Target, nitrite reductase from an unclassified Vibrio (possibly one domain of it): MSPDKEQQKVVKLAVPLTIDEIIGEIQDKLREDKNNADLWFQLGQGYFANGEFDNANTCFDYVIRLTDEPSSTVFAAKATAQYYISSQRMTDEVMELLDIALSKDRLNDTALMLIANDHFISFRYDQAIETWQKVLDSERQGIDRVTIINSINKTQQLQNN
Starting binder, a nanobody of 124 residues: QVQLVESVGGLVQPGDSLRLSCAASGPTSSILIMAWFRQVPGKEREFVSHITSNDRTYYADSVEGRFTISRDSAKRTVYLQMNTLAPEDTAAYYCAAAYKLSLFIFGPAGYDSWGQGTLVTVSS

Modelled complex:
Amino acid sequence: MSPDKEQQKVVKLAVPLTIDEIIGEIQDKLREDKNNADLWFQLGQGYFANGEFDNANTCFDYVIRLTDEPSSTVFAAKATAQYYISSQRMTDEVMELLDIALSKDRLNDTALMLIANDHFISFRYDQAIETWQKVLDSERQGIDRVTIINSINKTQQLQNN
Amino acid sequence: QVQLVESVGGLVQPGDSLRLSCAASGPTSSILIMAWFRQVPGKEREFVSHITSNDRTYYADSVEGRFTISRDSAKRTVYLQMNTLAPEDTAAYYCAAAYKLSLFIFGPAGYDSWGQGTLVTVSS
């Protein structure tokens, strides 16, 4: 990144870095290091954020192919892309990918958060709460525990109405 | 560090329109996605819509065709135009911003900064 990003941004209105520019920077790095699974994963996240779910799925496929022991997270990421490709449906393919992810890491937050969201939008509130509780009970860093606790509390209130 | 401030909501009748705005301040150049969520009292925050730094937009099925997300030319203010409002749209509406790419962007865990919320009431 340019030195301008490290300096105080108080003199001029900065133009936000677009997701397309981030994708372009990752693609440039991949041209120099084309078998870098971490860069392919980042590229997949970029396409996902752009709503390019088919491209995201392809990137996650490359991560799986490039990695001797692909992580639980990449299978959960592929399941997530497929879920949105299918208009938020738990298809057989999505469930198979989630099963793989959870067999590798039974508390994978990417997999569990997708499952909990699907339960919630399908009005399976007991199961949504149970799944969110699994994420809370993990000792993983980077989890927004306050947001999940609020989700559980509010979903319990929905059940009482 | 980004601060988000929603406009005042309102009380409207079914079929009415209302436009919300959310002004961002602070290090706004780091924002990749701005979103609207809503929360009915006693319910979880649900995704309504988001707009990326490339002006790509996405909508929850329940609002698609009725709501429109947009932003100004300086890209510091995001808007939610809500048309054909119904009593089920009654909620506190929250503006949110994400600085990082993630797979959680259709739920609240994908967002790093939040506004305080503004109430929209559609009378029955």
């Amino acid at each position: 990144m340019s030195p301008d990003k490290e300096q105080q941004k108080v003199v001029k209105l900065a133009v936000p870095l677009t997701i397309d520019e981030i994708i372009g920077e990752i693609q440039d790095k991949l041209r120099e290091d084309k078998n870098n699974a971490d860069l392919w994963f980042q590229l997949g996240q970029g396409y996902f954020a752009n709503g390019e779910f088919d491209n995201a799925n392809t990137c996650f496929d490359y991560v799986i192919r490039l990695t001797d022991e692909p992580s639980s997270t990449v299978f959960a990421a592929k399941a997530t892309a497929q879920y949105y490709i299918s208009s938020q449906r738990m298809t057989d393919e999505v469930m198979e990918l989630l099963d793989i992810a959870l067999s590798k890491d039974r508390l994978n937050d990417t997999a569990l958060m997708l499952i909990a969201n699907d339960h919630f939008i399908s009005f399976r509130y007991d199961q949504a709460i149970e799944t969110w509780q699994k994420v809370l009970d993990s000792e993983r860093q980077g989890i927004d525990r306050v947001t999940i606790i609020n989700s559980i509390n509010k979903t319990q209130q929905l059940q009482n109405n | 560090q980004v601060q988000l401030v929603e406009s005042v909501g309102g009380l409207v009748q079914p079929g009415d329109s209302l436009r919300l705005s959310c002004a961002a301040s602070g290090p706004t150049s780091s924002i990749l996605i701005m979103a609207w969520f809503r929360q009915v009292p006693g319910k979880e925050r649900e995704f309504v819509s988001h707009i990326t730094s490339n002006d790509r937009t996405y909508y929850a099925d329940s609002v698609e065709g009725r709501f429109t997300i947009s932003r100004d030319s300086a890209k510091r203010t995001v808007y939610l135009q809500m048309n054909t409002l119904a009593p089920e749209d009654t909620a506190a509406y929250y503006c949110a911003a994400a600085y990082k790419l993630s797979l959680f962007i259709f739920g609240p865990a994908g967002y790093d900064s939040w506004g305080q919320g503004t109430l929209v009431t559609v009378s029955s």

Binder residues were numbered sequentially along the chain shown, not by an antibody scheme. Every structure described here was a computed model, and every verdict on binding came from a predicted interface score, not a measurement.

The site on the target was built mostly from helices. One side was polar and partly acidic, with T18, D20, N50 and E52 near the greasy I19. The middle was rich in aromatic and small nonpolar residues: F48, A49, F53, F60, A77 and Y84. Beyond it lay D109, T110, M113 and N117, then I143, D144, T147 and I148. In the starting model, the binder's CDR2 faced the polar side, its long CDR3 covered the middle, and L32 of CDR1 touched I19 and I22. Two framework residues, K43 and E44, reached L158 and the area around F120 and S151. This design was the first parent; each step below was compared with the parent of that moment.

Step 1: checked T52->N/S53->N/F106->P/P108->A in silico; the combination looked like a large predicted downgrade, so the parent stayed. In CDR2, T52 had touched the target's I19, while S53 had touched T18 and hydrogen-bonded to the backbone of I19. In CDR3, F106 had sat among F48, F53 and Y84, and P108 had met T147. The variant could not be placed reliably, so its new contacts are unknown. A likely factor was the loss of the aromatic ring at 106, since proline is much smaller.

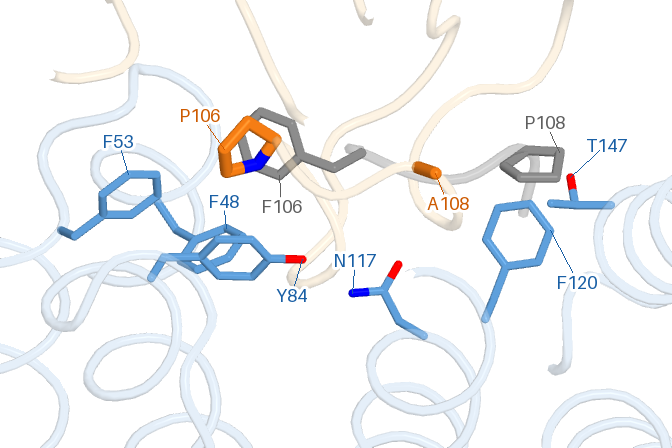
Close-up of F106->P and P108->A with target residues F48, F53, Y84, N117, F120 and T147; old side chains are gray, new ones orange and target residues blue. Here and below, any dashes link polar atoms that lie close in one sampled model; the text counts only contacts that most of the models share.

Step 2: as a result of N54->S/G107->L/A109->I, predicted affinity toward the target was gained, by a large margin, and all three substitutions were carried forward. N54 in CDR2 had hydrogen-bonded to T18, D20 and N50; the smaller S54 kept only its link to D20, through that residue's backbone. In CDR3, G107 had made no lasting contact, whereas L107 lay against M113 and N117. A109 had only grazed M113 and T147, and I109 reached M113, D144 and I148. R56 also gained a salt bridge with D20. The added nonpolar surface at 107 and 109 probably helped, though the three changes were never separated.

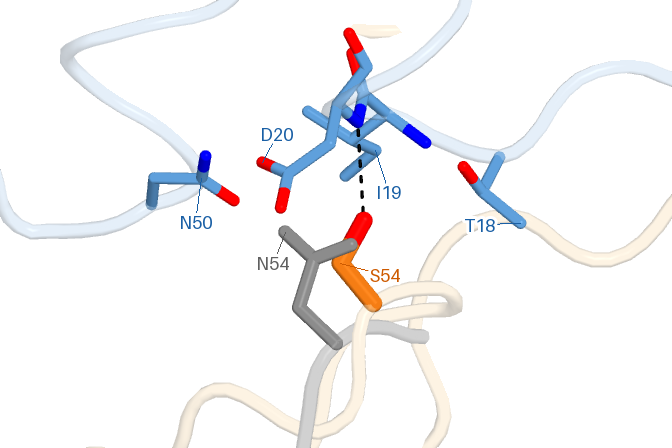
Close-up of N54->S with target residues T18, I19, D20 and N50.

Step 3: introduced into the parent, S29->F/Y99->S/F106->Y produced a predicted gain in binding, and the variant became the new parent. In CDR1, S29 had merely skimmed P16, and F29 settled against it. Position 99 in CDR3 had no stable contact before or after. Y106 kept the company of F48, F53 and Y84, and its side chain added hydrogen bonds to the backbone of F48, A49 and G51. Tyrosine is phenylalanine plus a hydroxyl, which plausibly explains those new bonds. Against this, L32 lost I22 and L107 lost M113.

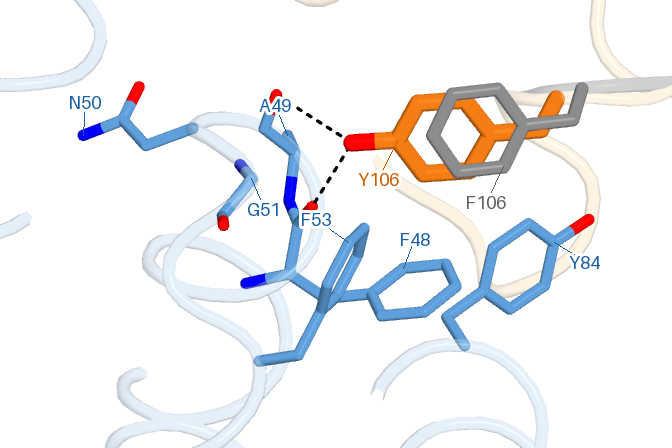
Close-up of F106->Y with target residues F48, A49, N50, G51, F53 and Y84.

Step 4: binding strength for the S30->R/I33->Y/T52->S/I105->S variant seemed higher than for the parent, by prediction, and all four substitutions were kept. In CDR1, R30 touched nothing steadily, as S30 had not; Y33 met A49 where I33 had met I19. In CDR2, T52 had leaned on I19, while S52 hydrogen-bonded to N50. In CDR3, S105 touched F48 and A49, where I105 had touched A49 alone. S54 now bonded to the side chain of D20 rather than T18, and R56 gave up its salt bridge with D20 but kept the one with E52. The small polar S52 probably suited the polar N50; the share of each change is unknown.

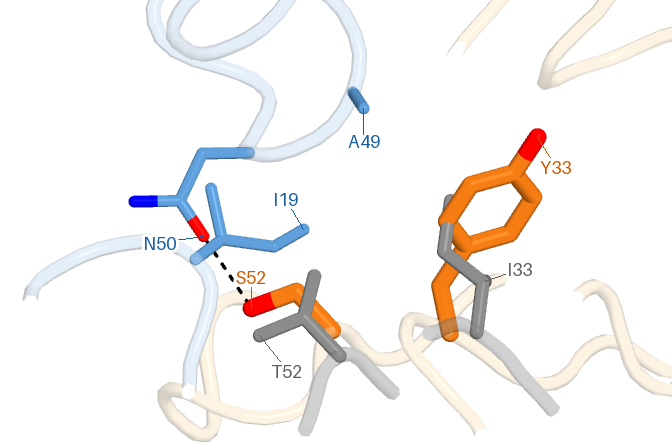
Close-up of T52->S and I33->Y with target residues I19, A49 and N50.

Step 5: the complex between the target and the F29->I/S54->N/R56->Y/Y58->Q variant was predicted to bind far less tightly than the parent, which was retained. I29 lost the contact F29 had made with P16. N54 kept the bonds to D20 and added one to the backbone of I19. Y56 still touched N50 and E52, but without the salt bridge R56 had formed with E52. Q58 kept F53, gained G51 and lost Y84. Losing the positive charge opposite E52 was a plausible cost, as tyrosine cannot replace it.

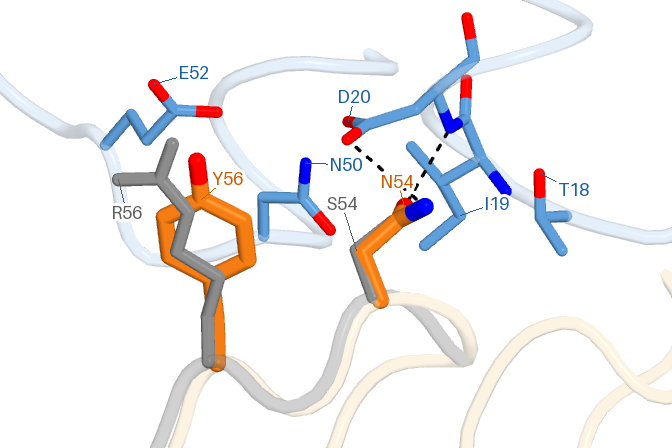
Close-up of S54->N and R56->Y with target residues T18, I19, D20, N50 and E52.

Step 6: checked L103->S/F104->S/Y106->F in silico; it looked like a severe predicted downgrade, and the parent was unchanged. All three positions are in CDR3. L103 had rested against F60, A77 and T110, F104 against D109, T110 and M113, and Y106 among F48, F53 and Y84 with bonds to the backbone of F48 and G51. No dependable model of the variant's contacts emerged. Serine is small and polar, so two of them probably left nonpolar target surface poorly covered.

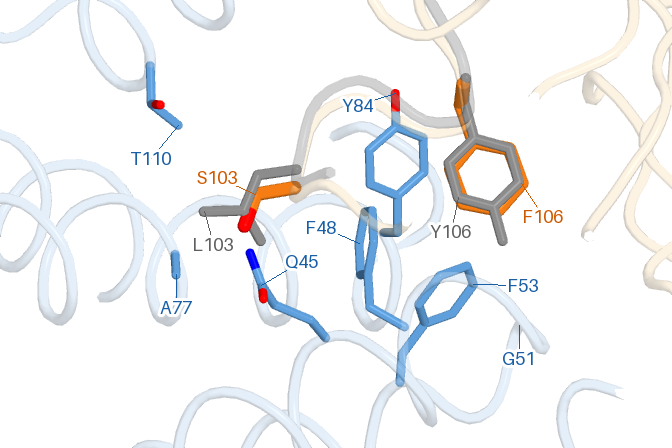
Close-up of Y106->F and L103->S with target residues Q45, F48, G51, F53, A77, Y84 and T110.

Step 7: as a result of S53->N/S105->L/Y106->P/I109->S, predicted affinity toward the target was lost, heavily, and the parent stood. S53 had touched T18 and bonded to the backbone of I19; S105 had touched F48 and A49. Y106 had held its aromatic and backbone contacts, and I109 had spanned M113, I143, D144, T147 and I148. The variant's binding position was too uncertain to read. Proline offers neither the ring nor the hydroxyl of Y106, which may have contributed.

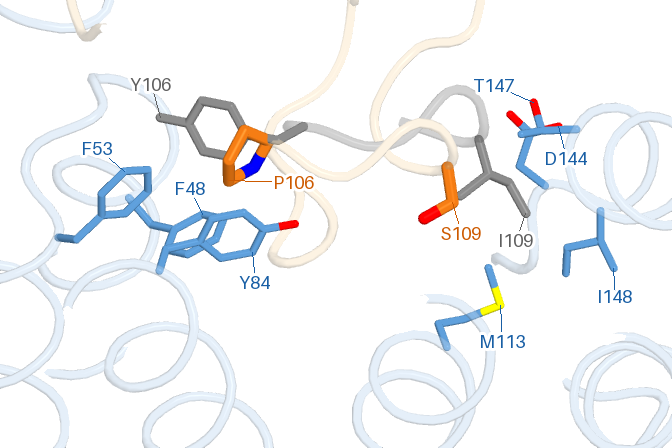
Close-up of Y106->P and I109->S with target residues F48, F53, Y84, M113, D144, T147 and I148.

Step 8: introduced into the parent, F29->S/S53->N/L107->D/I109->S produced a large predicted loss in binding, and none of it was kept. F29 had covered P16, S53 had served T18 and I19, L107 had lain on M113 and N117, and I109 had filled the area from M113 to I148. The replacement contacts could not be trusted. Placing a charged aspartate where leucine had met the nonpolar M113 was probably unfavorable.

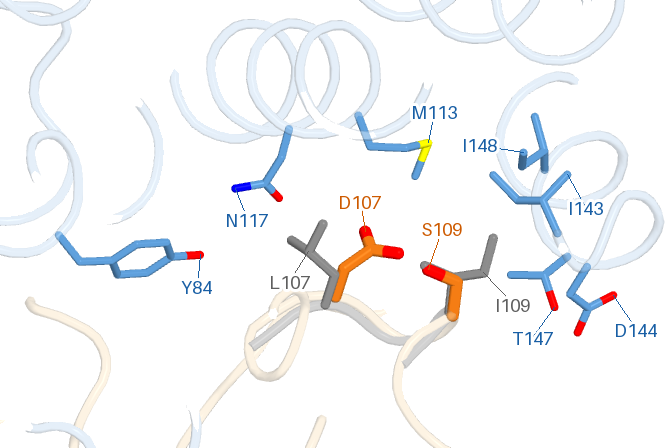
Close-up of I109->S and L107->D, with the variant laid onto the parent's pose, near target residues Y84, M113, N117, I143, D144, T147 and I148.

Step 9: binding strength for the S52->N/K100->G/Y106->F variant seemed far lower than for the parent, by prediction, so the parent remained. S52 had hydrogen-bonded to N50, K100 in CDR3 had made no stable contact, and Y106 had joined its aromatic neighbors to the backbone of F48 and G51. The modelled arrangement was not reliable enough to show what replaced them. F106 lacks the hydroxyl needed for Y106's side-chain bonds, a possible part of the loss.

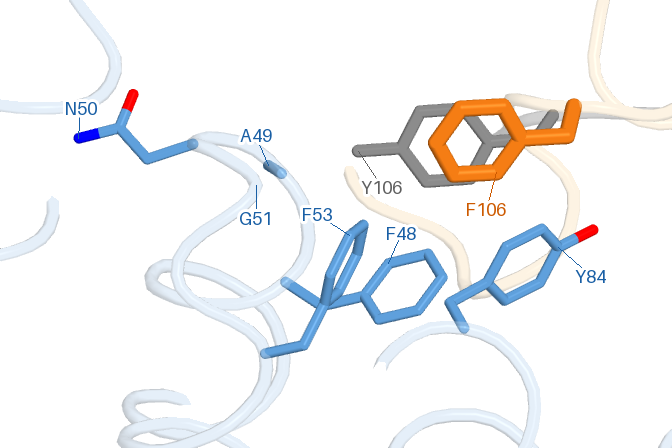
Close-up of Y106->F with target residues F48, A49, N50, G51, F53 and Y84.

Step 10: the complex between the target and the Y33->F/R56->E/S102->T/S105->Y variant was predicted to bind much less tightly than the parent, which was kept. Y33 had touched A49, S102 in CDR3 had only brushed Q45 and F48, and S105 had met F48 and A49. R56 had contacted N50 and E52 and paired its charge with E52. The variant's own contacts were left unresolved. E56 would have set a negative charge near the negative E52, so repulsion is a reasonable inference.

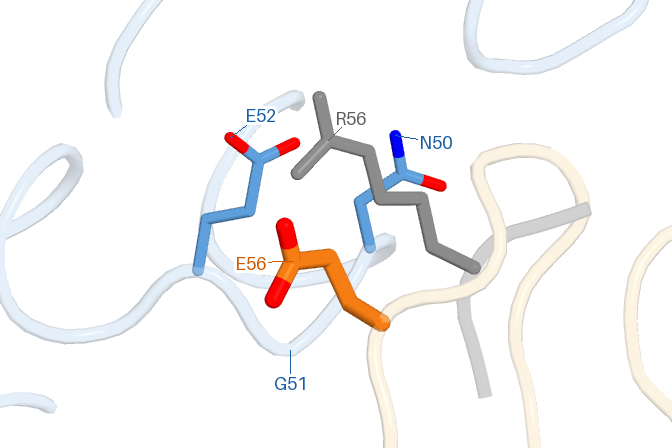
Close-up of R56->E with target residues N50, G51 and E52.

Step 11: checked Y33->H/Y58->L/S102->F/L107->F in silico; it looked like a steep predicted downgrade, and the parent carried on. Y33 had touched A49, Y58 in CDR2 had sat against F53 and Y84, S102 had lightly met Q45 and F48, and L107 had covered M113 and N117. The model could not settle on an interface for the variant. The bulkier rings at 102 and 107 may have been hard to accommodate, but the contacts do not establish this.

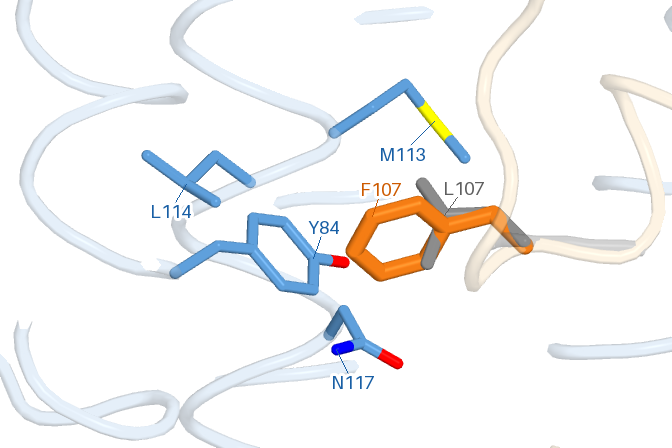
Close-up of L107->F, with the variant laid onto the parent's pose, near target residues Y84, M113, L114 and N117.

Step 12: as a result of S53->N/Y106->P/L107->G/I109->S, predicted affinity toward the target was lost by a wide margin, and the parent was retained. Here the new contacts could be read. N53 kept those of S53 with T18 and I19. P106 held only Y84, G107 scarcely met N117, and S109 made just glancing contacts. The whole binder shifted: L32 lost I19, and E44 left F120 and S151 for I121 and F123. The smaller CDR3 side chains probably gave too little nonpolar contact to hold the earlier position.

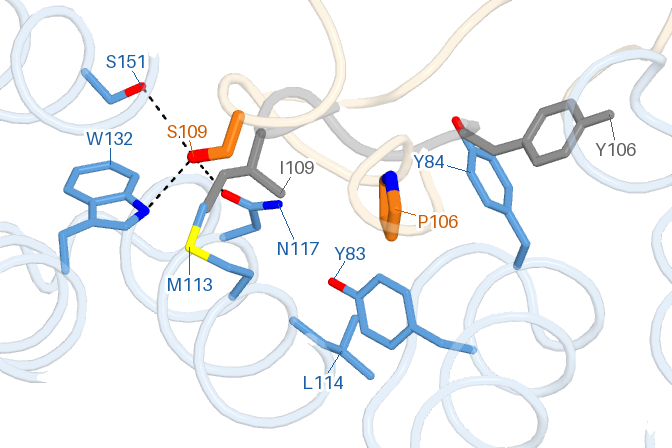
Close-up of Y106->P and I109->S, with the parent binder laid onto the variant's pose, near target residues Y83, Y84, M113, L114, N117, W132 and S151.

Step 13: introduced into the parent, S102->Y/F104->V/Y106->G produced a large predicted loss in binding, and the parent did not change. S102 had only skimmed Q45 and F48, F104 had touched D109, T110 and M113, and Y106 had supplied its ring and backbone bonds. What the variant touched could not be determined. Glycine has no side chain to do the work of Y106, and valine is smaller than F104, so lost contact area was a likely factor.

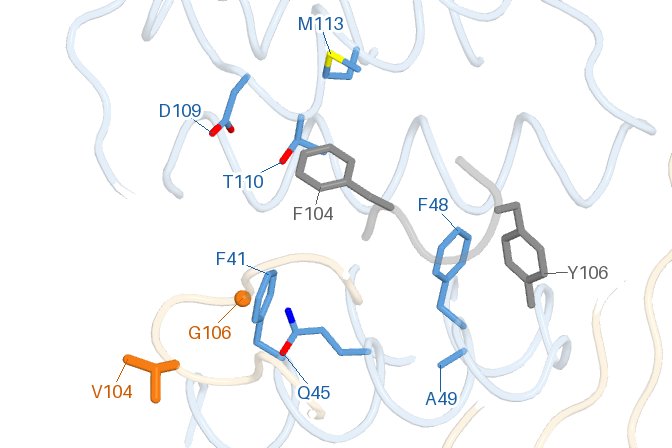
Close-up of Y106->G and F104->V, with the variant laid onto the parent's pose, near target residues F41, Q45, F48, A49, D109, T110 and M113.

Step 14: binding strength for the Y33->F/S52->D/Y58->W/F104->W variant seemed much lower than for the parent, by prediction, and the parent held its place. Y33 had touched A49, S52 had bonded to N50, Y58 had met F53 and Y84, and F104 had lain against D109, T110 and M113. No trustworthy new interface was obtained. D52 brought a negative charge to a side of the site that already held D20 and E52, which may have hurt.

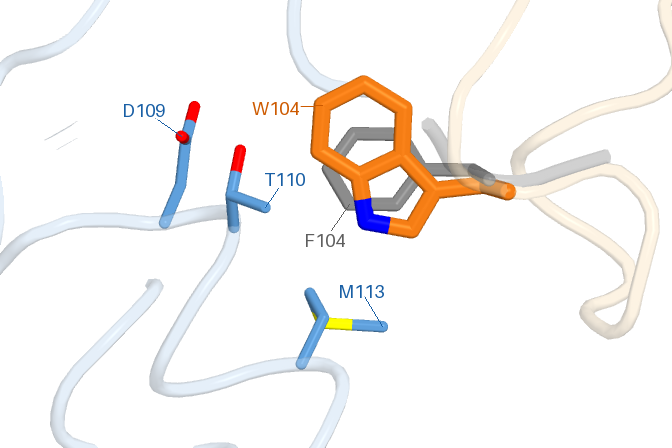
Close-up of F104->W, with the variant laid onto the parent's pose, near target residues D109, T110 and M113.

Step 15: the complex between the target and the Y33->W/S53->L/L101->N/L103->K variant was predicted to bind far less tightly than the parent, which stayed in place. Y33 had touched A49, and S53 had bonded to the backbone of I19. In CDR3, L101 had met I19, Q45 and G46, and L103 had met F60, A77 and T110. The variant's contacts remained undefined. A charged lysine was probably a poor match for the nonpolar F60 and A77.

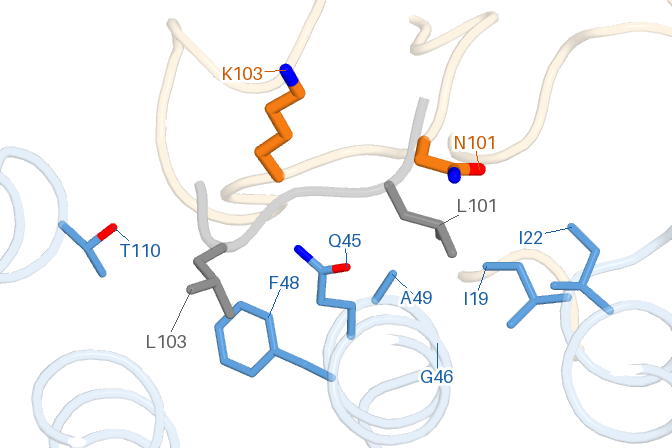
Close-up of L103->K and L101->N, with the variant laid onto the parent's pose, near target residues I19, I22, Q45, G46, F48, A49 and T110.

Step 16: checked F29->Y/Y33->F/F104->M in silico; it looked like a marked predicted downgrade, and the parent was not replaced. This interface was readable. Y29 stayed on P16, F33 kept A49 and added I19, and M104 kept D109 and M113 but lost T110. Elsewhere, S52 lost N50, S54 exchanged its side-chain bond to D20 for one to T18, and R56 gained a salt bridge with D20. Most contacts survived, so they do not explain so large a loss.

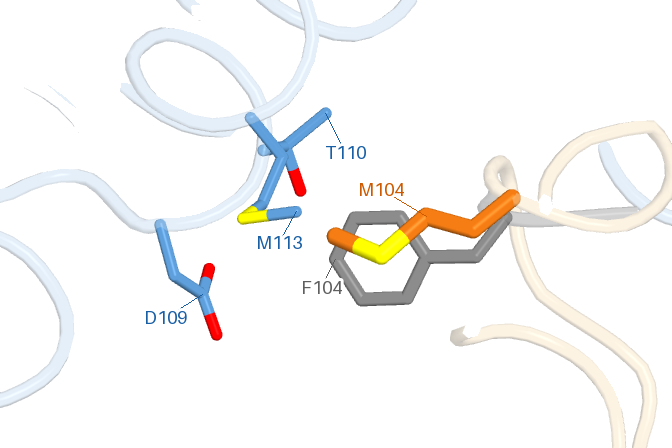
Close-up of F104->M with target residues D109, T110 and M113.

Step 17: as a result of L32->Y/S54->I/F104->Q, predicted affinity toward the target was lost, again by a large amount, and the parent stayed. L32 had touched I19, S54 had hydrogen-bonded to D20, and F104 had covered D109, T110 and M113. The variant gave no interface that could be read with confidence. Isoleucine's side chain cannot hydrogen-bond, so losing the link to D20 was a plausible cost.

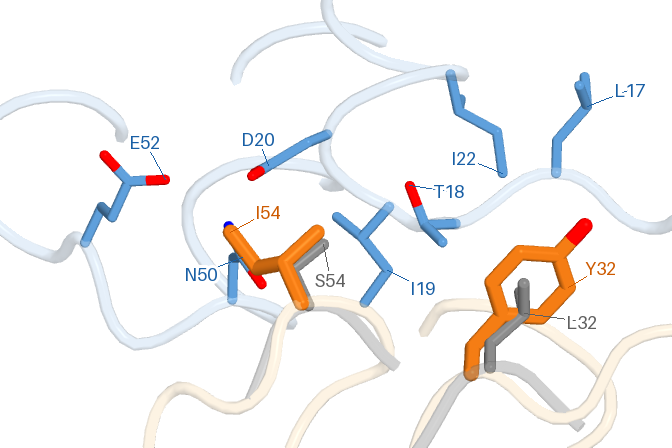
Close-up of S54->I and L32->Y, with the variant laid onto the parent's pose, near target residues L17, T18, I19, D20, I22, N50 and E52.

The best design overall was therefore the one from step 4, predicted to bind far better than the start. It carried S29->F, S30->R, I33->Y, T52->S, N54->S, Y99->S, I105->S, F106->Y, G107->L and A109->I.

Best design: QVQLVESVGGLVQPGDSLRLSCAASGPTFRILYMAWFRQVPGKEREFVSHISSSDRTYYADSVEGRFTISRDSAKRTVYLQMNTLAPEDTAAYYCAAASKLSLFSYLPIGYDSWGQGTLVTVSS

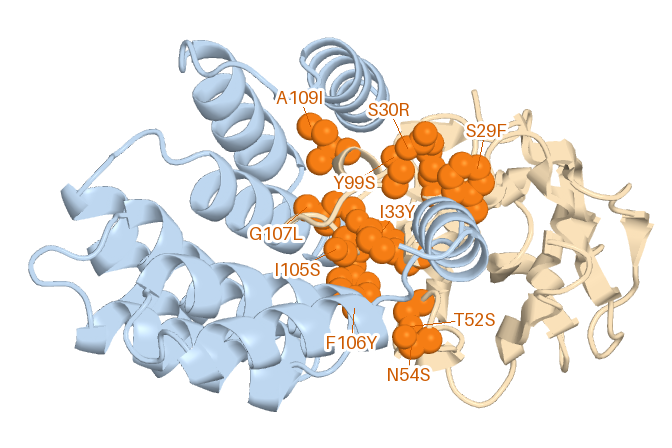
The whole final complex, with the target in pale blue, the binder in pale orange and the side chains that differ from the start as orange spheres.

What the predictions favored was a CDR3 that covered the nonpolar middle of this target and a CDR2 that answered its polar, acidic side. Every step changed at least three positions, so each lesson describes a pattern, not the proven effect of one residue.

In CDR3, position 106 called for an aromatic side chain, preferably tyrosine, which could sit among F48, F53 and Y84 and also bond to the target's backbone. Phenylalanine served in the early parents, but variants returning to it fell, as did those with proline or glycine. Leucine at 101 and 103, phenylalanine at 104, leucine at 107 and isoleucine at 109 supplied the remaining nonpolar cover. Polar, charged or much smaller replacements there appeared only in losing combinations. Larger was not safer: F107 and W104 also appeared only in losing sets. At 105, small serine was kept, while leucine and tyrosine came with losses.

In CDR2, the predictions favored small serines at 52, 53 and 54, facing N50, T18 with I19, and D20. R56 suited E52 through opposite charge, so a neutral or negative residue there is best avoided. Y58 belonged against F53 and Y84.

In CDR1, F29 on P16, L32 on I19 and Y33 on A49 completed the favored interface. Their replacements all came in losing groups, but even the mild F29->Y and Y33->F did so alongside other changes, so how strict these positions are remains open.